# A nanobody against a DUF3052 domain-containing protein

The target was a DUF3052 domain-containing protein from Actinomycetota, possibly one domain of a longer chain. The nanobody's site lay mostly on helices, with some adjoining loop residues.

Target sequence: MSVISKLQIKPGQSVVVLGKPDDVQLEIEAAGDAAAADAVLAFVTTSGDLLGTDAQAALAAARRDALAWVAYPKGGKLGTDLNRDTLAAALSERGVRPVRQVAIDDTWSALRFRPGD

Starting nanobody: QVQLQESGGGLVQAGGSLRLSCTTSGFTSSTGLFSWFRQAPGEEREFVGEILWIFGATRYADSVKGRFTISRDNAKNTFYLQMNSLKTEDTAVYYCARPNWAKLGPGVDGYDPWGQGTQVTVSS

The two are predicted to dock like this:
Amino acid sequence: MSVISKLQIKPGQSVVVLGKPDDVQLEIEAAGDAAAADAVLAFVTTSGDLLGTDAQAALAAARRDALAWVAYPKGGKLGTDLNRDTLAAALSERGVRPVRQVAIDDTWSALRFRPGD
Amino acid sequence: QVQLQESGGGLVQAGGSLRLSCTTSGFTSSTGLFSWFRQAPGEEREFVGEILWIFGATRYADSVKGRFTISRDNAKNTFYLQMNSLKTEDTAVYYCARPNWAKLGPGVDGYDPWGQGTQVTVSS
């Protein structure tokens, strides 16, 4: 199953990818403005990145019920202080709720968020 | 009922330091954002900085970067604003606040609750 399929992105939907490391390969033609995109995928490495503009764009997308994904390193890789549970807990107090997790590759997982309760 | 209360304000000479505290009560989870704002006379409230409690990660307004530090003490349900190298421009009432998901508005309109405020006066 392709990463696009795992992320639930349908043909014709606009996608914005933020903060993606150069060594991560995605077969996604990203274009457009994050505020209007059908899907936003933001890569965050550490908890400090959750305060940055890329994470805020993904949260705004989640609050308007677009396809909003936050990717983070698995198993403490890349020196991350993030994991699924702490990422979900931190973002759940910011108007969103976690609904799905997928693996992007050996290093990265992504957590999908939707509007909170 | 969720409450925030600031303390530690006062008069300090330019170049001096002061530490503000914000005591939190009524919260059952210490995982989210806690923020400092300030309001000078005749001005709108402006963002100073915030802490993401679960991690201790912080962010600051450009005007205070390198001079102000936010920290927290889980045991005391308190977070702090350490203000160093104070300038007369830092004179303001300082407030702590939390974002409120139900009030997802621009700027200060997205925050509830607010503390009562504590005055900081920096003399030349």

Every structure and every judgment of binding here came from computation, not measurement. Numbering runs sequentially along each chain rather than by an antibody scheme.

In the starting model, the binder's CDR2 loop covered a largely nonpolar patch around target S47, L50, L51, T86 and A90. Target E93 made hydrogen bonds with CDR1 and a salt bridge with binder R98, while binder W101 in CDR3 lay over target R94 and G95. Each mutant was made from and compared with the reference, meaning the best design up to that point.

## CDR3 and target R94

With P99E, predicted binding was far stronger than for the starting design. The proline had made no lasting contact, whereas the glutamate formed a salt bridge with target R94. This charge pairing apparently outweighed the loss of hydrogen bonds from binder S29 and G32 to target E93, and of contact between binder T31 and target A89. The mutant became the reference.

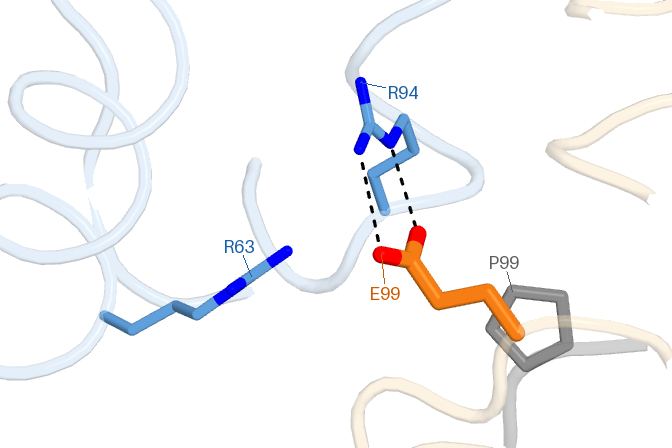
P99E is shown with target R63 and R94, with the old side chain gray, the new one orange and target residues blue. Each close-up shows one of several predicted models, with close polar atoms joined by dashes; only those that persist from model to model count as bonds in the text.

T31S+W101F+L104G scored level with the reference and was not kept. Serine preserved the hydrogen bond to target E93, phenylalanine covered target R94 and G95 as tryptophan had, and neither residue at binder position 104 engaged the target consistently. Retaining a hydroxyl and an aromatic ring probably explained the tolerance.

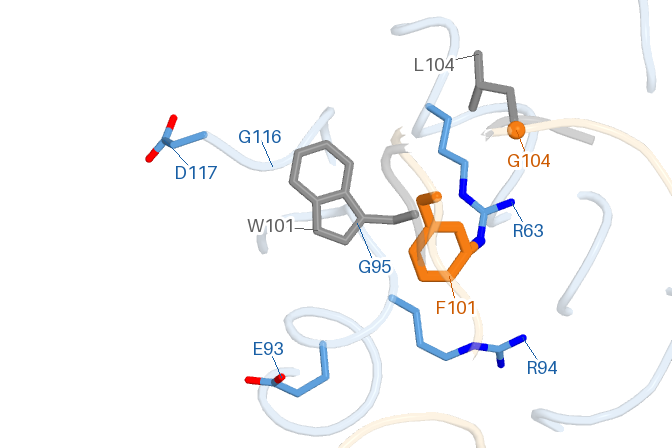
W101F+L104G is shown near target R63, R94, G95 and D117.

## CDR1, CDR2 and the target helices

I54L left predicted affinity about the same, so the reference stood. In CDR2, the isoleucine had touched target A90, and the leucine reached T86 as well. The two equally sized hydrophobic side chains seemed to suit this helix face similarly.

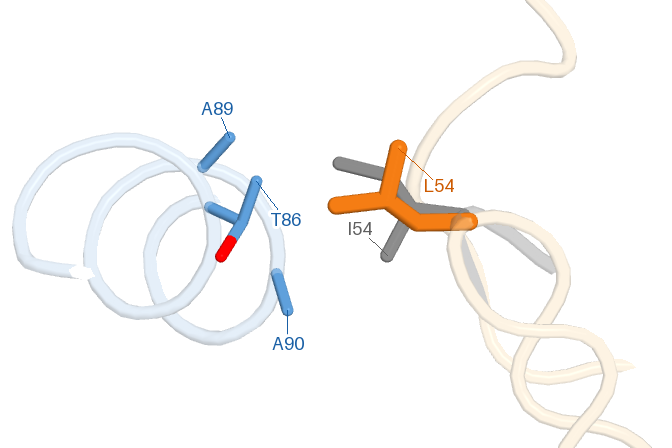
I54L is shown beside target T86, A89 and A90.

T31I underperformed the reference in silico. Isoleucine still rested against target E93 but lost the threonine's hydrogen bond. Setting a purely nonpolar group beside a carboxylate, with no replacement for that bond, was the likely cost.

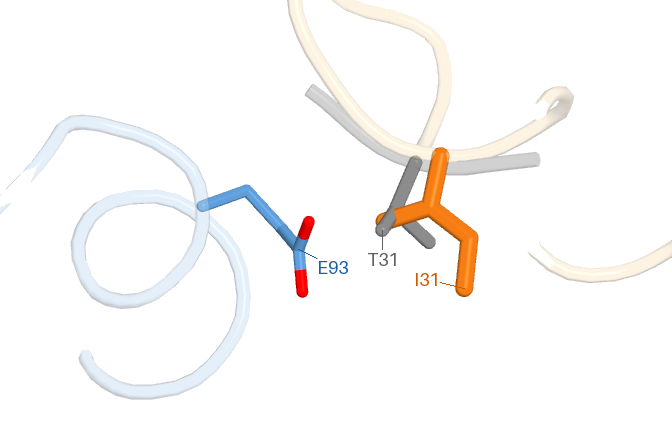
T31I is shown next to target E93.

Predicted binding was far weaker for T31E+G32R+F55Q, which could not be placed reliably on the target. In the reference, binder T31 had hydrogen-bonded to target E93, binder G32 had grazed it, and binder F55 had spread over target S47, L50, D81, L82, T86 and A90. Charge repulsion at position 31, crowding at 32 or lost nonpolar surface at 55 could each have contributed.

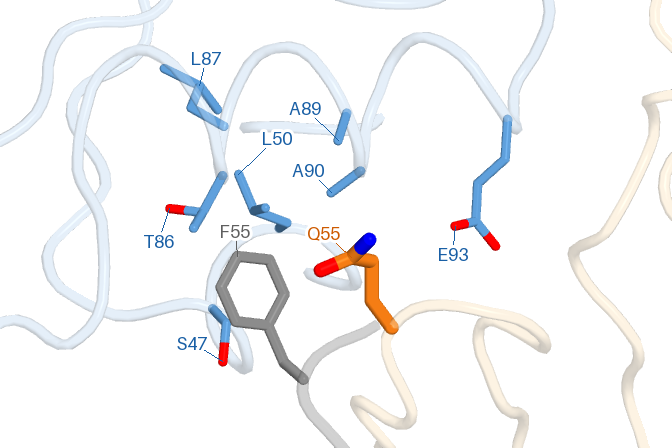
F55Q is shown among target S47, L50, T86 and A90.

T31S+E50D+E99K scored far below the reference and yielded no dependable model of the complex. Serine at 31 had been tolerated earlier, and binder E50 had only brushed target L51. Suspicion therefore fell on E99K, which put a positive charge where glutamate had paired with target R94, although its effect was not isolated.

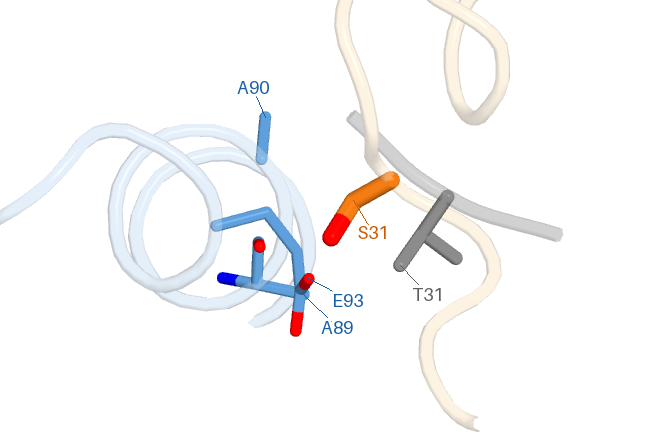
T31S, overlaid on the earlier design's pose, is shown with target A89, A90 and E93.

R59Y gave a much lower predicted affinity. The CDR2 arginine had lain against target L51, which the tyrosine hardly reached. Arginine's long, flexible stem may have followed the leucine's surface better than a rigid ring could, though that contact alone did not clearly explain so large a drop.

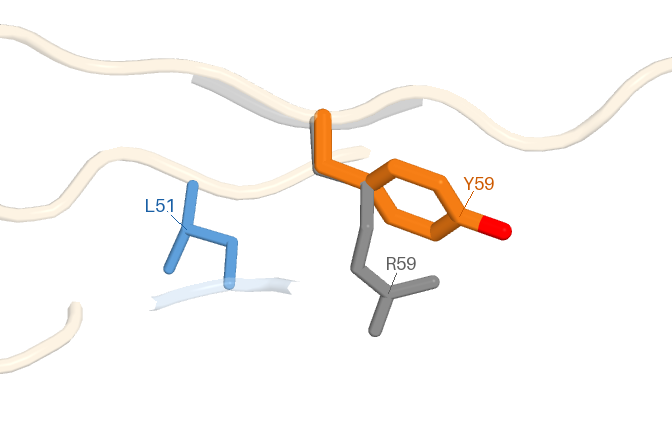
R59Y is shown beside target L51.

T31L+G32R+E50M underperformed by a wide margin in silico, and its placement was uncertain. It removed the hydroxyl facing target E93, put a bulky residue at the neighboring glycine and took away a charge near target L51. Both mutants carrying G32R had fared poorly, but each also contained other plausible causes.

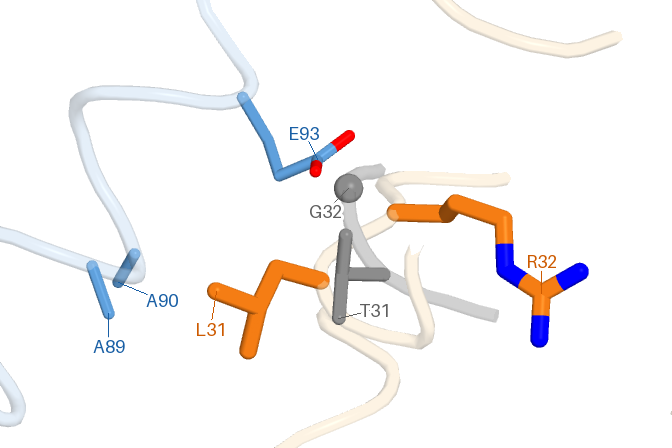
T31L+G32R is shown with target A89, A90 and E93.

## The CDR2 patch and the CDR3 flank

I54L+F55L+A102R outperformed the reference in silico and replaced it. Binder L54 met target A89 as well as A90, while the smaller L55 kept target S47, T86 and A90 but gave up L50, D81 and L82. Binder R102 hydrogen-bonded to the backbone of target D117, where alanine had made no stable contact. Binder L52 lost target L51, and binder R98 lost its salt bridge to target E93. Since I54L alone had been neutral, the gain presumably involved one or both of the other substitutions.

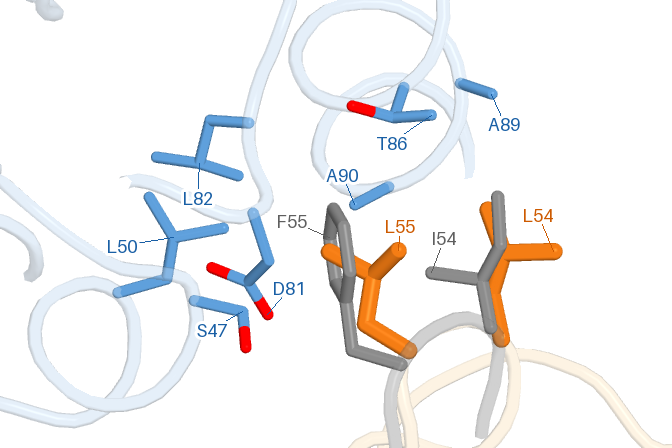
I54L+F55L is shown against target S47, L50, T86, A89 and A90.

For E50L+L52W+A57S, predicted affinity was far lower. Binder position 50 stayed against target L51, the tryptophan extended position 52's contact from target L50 to L51 and A90, and the serine nearly lost the alanine's contact with target S47. Binder L33 and L54 also picked up target L51 and E93, respectively. These mostly broader contacts did not explain the result.

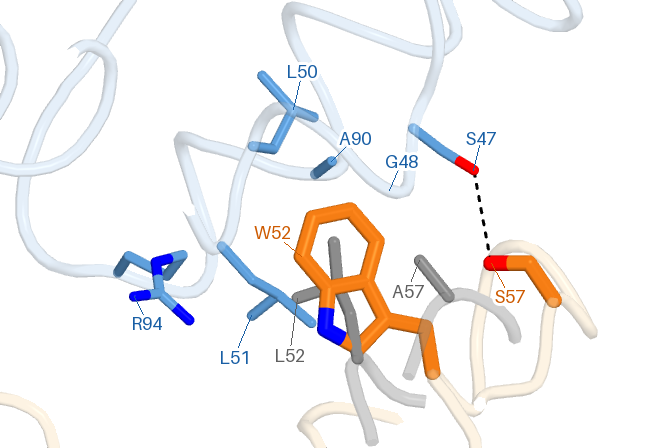
L52W+A57S is shown with target S47, L50, L51 and A90.

E99R+W101F+L104G scored far below the reference, with no trustworthy arrangement of the complex. Binder E99 had by then been pairing with both target R63 and R94. Because W101F and L104G had been tolerated together earlier, reversing the charge opposite these arginines was the likeliest cause.

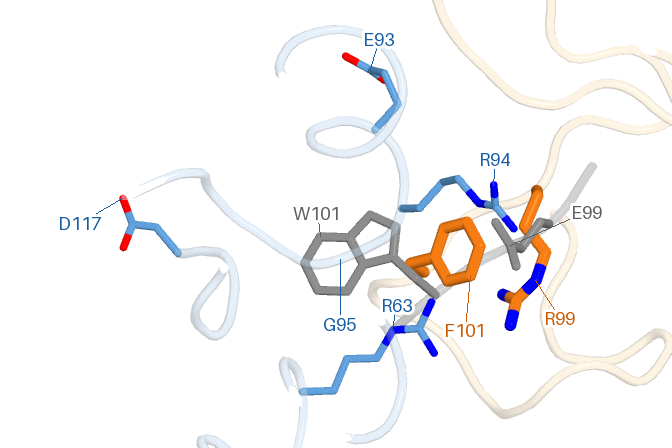
E99R+W101F is shown near target R63, R94 and G95.

A57V made no appreciable difference to predicted binding and was not adopted. Alanine had touched only target S47, while valine also reached G48 and L51. Binder L33 gained target L51 and R94, and binder L52 traded target L50 for L51, but binder L54 and L55 lost target A90 and S47, respectively. The gains and losses may have canceled out.

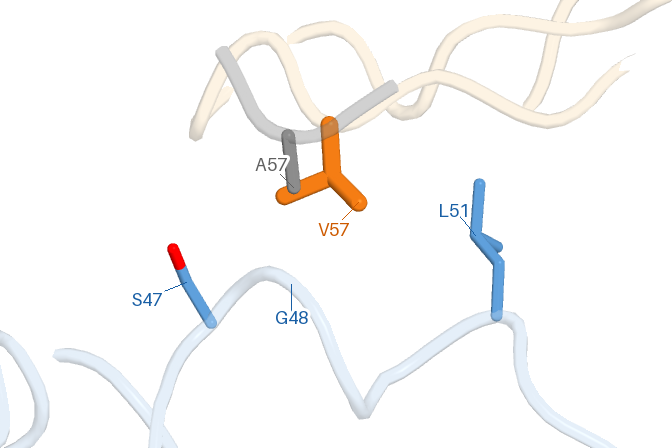
A57V is shown beside target S47, G48 and L51.

T31R+A57V+V108P had higher predicted affinity and became the reference. Where the threonine had by then only leaned on target E93, binder R31 hydrogen-bonded to it through its own backbone. Valine again spanned target S47, G48 and L51, and binder position 108 made no persistent contact before or after. Binder L33 gained target R94, while binder L55 lost target T86. As A57V alone had been neutral, T31R, V108P or the combination probably supplied the benefit.

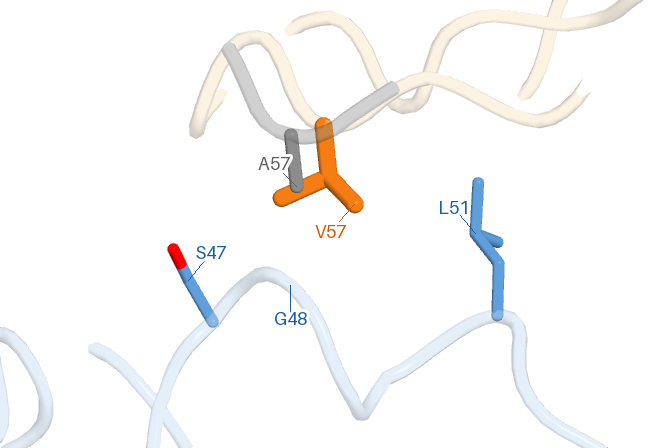
The A57V substitution of this mutant is shown with target S47, G48 and L51.

## Around target R63, R94 and L51

Predicted binding became far weaker with E99P+W101F+R102S. Proline abolished the salt bridges to target R63 and R94, and serine lost the arginine's marginal contact with target D117. Binder F101 kept target R94 and G95 and, along with binder L104, gained target R63. Such packing seemed a poor replacement for charge pairing, though the substitutions were not separated.

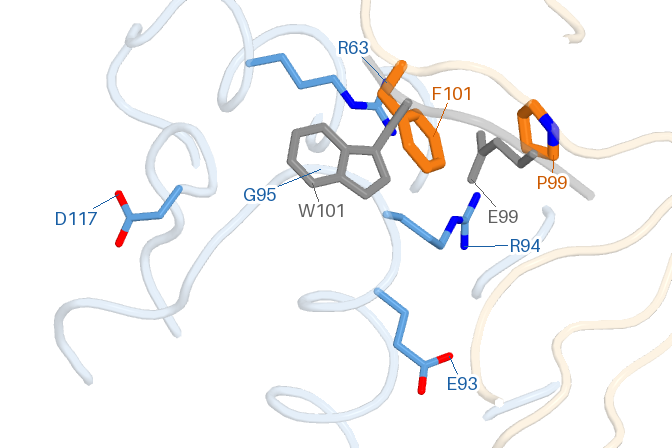
E99P+W101F is shown with target R63, R94 and G95.

R31T+L54I+V57A, which restored three starting residues, scored below the reference. Threonine hydrogen-bonded to target E93, isoleucine kept target A89 and A90, and alanine no longer reached target G48. The backbone bond from binder G32 to target E93 disappeared, as did contacts of binder L33 and L52 with target R94. Single swaps at 54 and 57 had been neutral earlier, which pointed tentatively to position 31 or a joint effect.

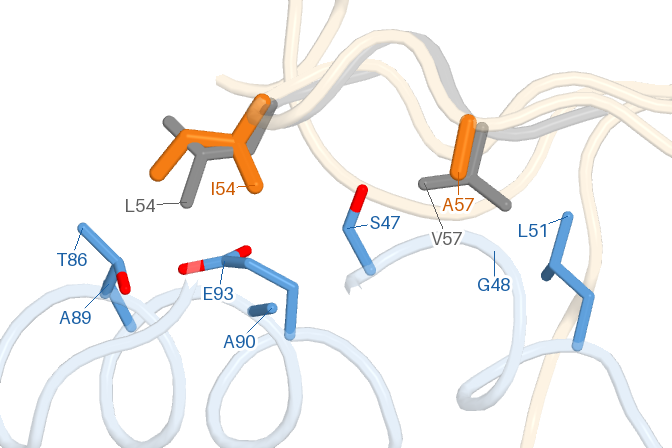
L54I+V57A is shown with target S47, G48, L51, A89 and A90.

L33P+E50N+V57L underperformed heavily in silico, and the binder shifted on the site. Proline kept target R94 but lost L51, asparagine added a hydrogen bond to the target L51 backbone, and leucine retained only target S47. Binder L52 gained target A90 and E93, while binder L54 lost target A89. Backbone bonding to target E93 passed from binder R31 and G32 to W53. The proline may have distorted CDR1, or the longer leucine displaced CDR2.

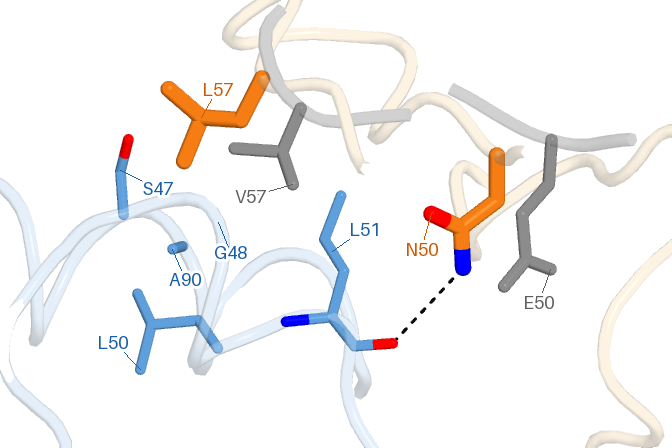
E50N+V57L is shown near target S47, G48 and L51.

E99R on its own made predicted affinity far lower. The salt bridges to target R63 and R94 vanished, the new arginine found no stable partner, and binder L33 lost target R94. Together with the proline and lysine mutants, this suggested that the position needed a negative charge.

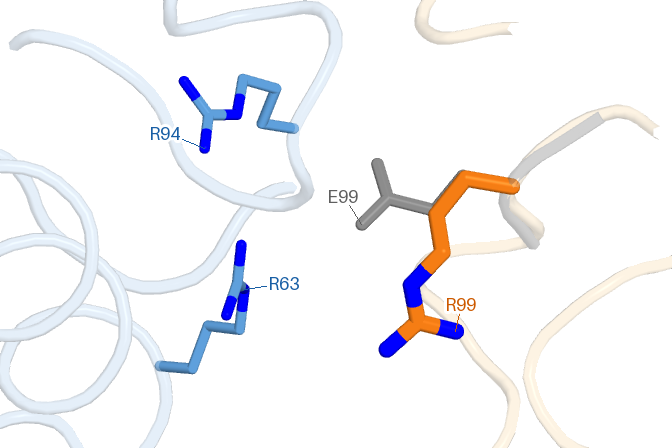
E99R is shown with target R63 and R94.

W101D weakened predicted binding. Aspartate touched target R94 without forming a salt bridge and lost the tryptophan's contact with target G95. Binder R59 gained a hydrogen bond to the target L51 backbone and binder L104 met target R63, but binder L33 and E50 lost target R94 and L51, respectively. Here a broad aromatic face appeared more useful than another acid.

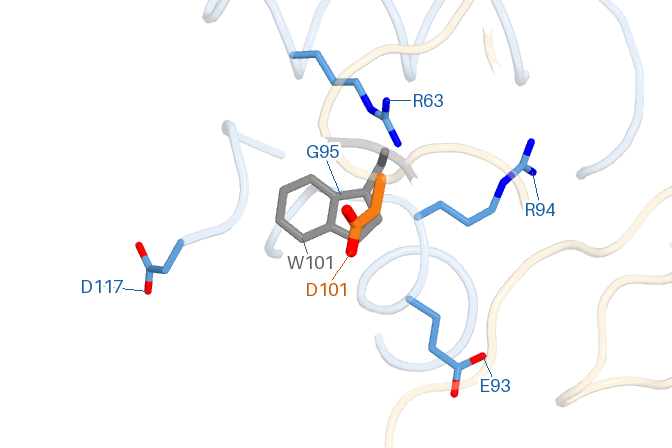
W101D is shown beside target R63, R94 and G95.

## The whole interface

The best design overall carried T31R+I54L+F55L+A57V+P99E+A102R+V108P. It scored far above the starting nanobody, and its interface was predicted with confidence.

Final sequence: QVQLQESGGGLVQAGGSLRLSCTTSGFTSSRGLFSWFRQAPGEEREFVGEILWLLGVTRYADSVKGRFTISRDNAKNTFYLQMNSLKTEDTAVYYCARENWRKLGPGPDGYDPWGQGTQVTVSS

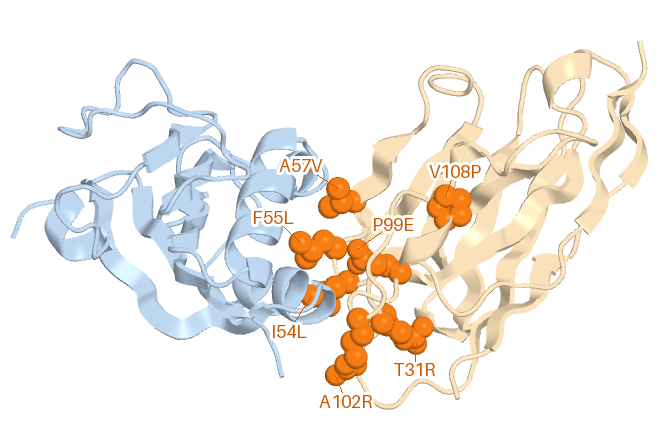
The final complex is shown with the target pale blue, the binder pale orange and side chains that differ from the start as orange spheres.

The predictions most clearly favored glutamate at binder position 99, opposite target R63 and R94. Nearby, they favored an aromatic ring at 101 over target R94 and G95, with tryptophan retained and phenylalanine apparently tolerated.

In CDR2, they favored moderately sized aliphatic residues: binder L52 and V57 around target L51, and binder L54 and L55 around target A90. Binder L33, E50 and R59 also bordered target L51, and arginine at 59 was strongly preferred to tyrosine. At target E93, the models favored hydrogen bonding from CDR1, supplied in the end by the backbones of binder R31 and G32. Binder R102 and P108 arrived in improved mutants but had no firm contact in the final model, so their value remained unresolved.

The clearest things to avoid were a positive charge or proline at 99, tyrosine at 59, aspartate at 101 and isoleucine at 31. G32R, L33P, L52W, F55Q, A57S, V57L and replacements of binder E50 appeared only in combinations that scored poorly, which made them suspect without establishing individual blame.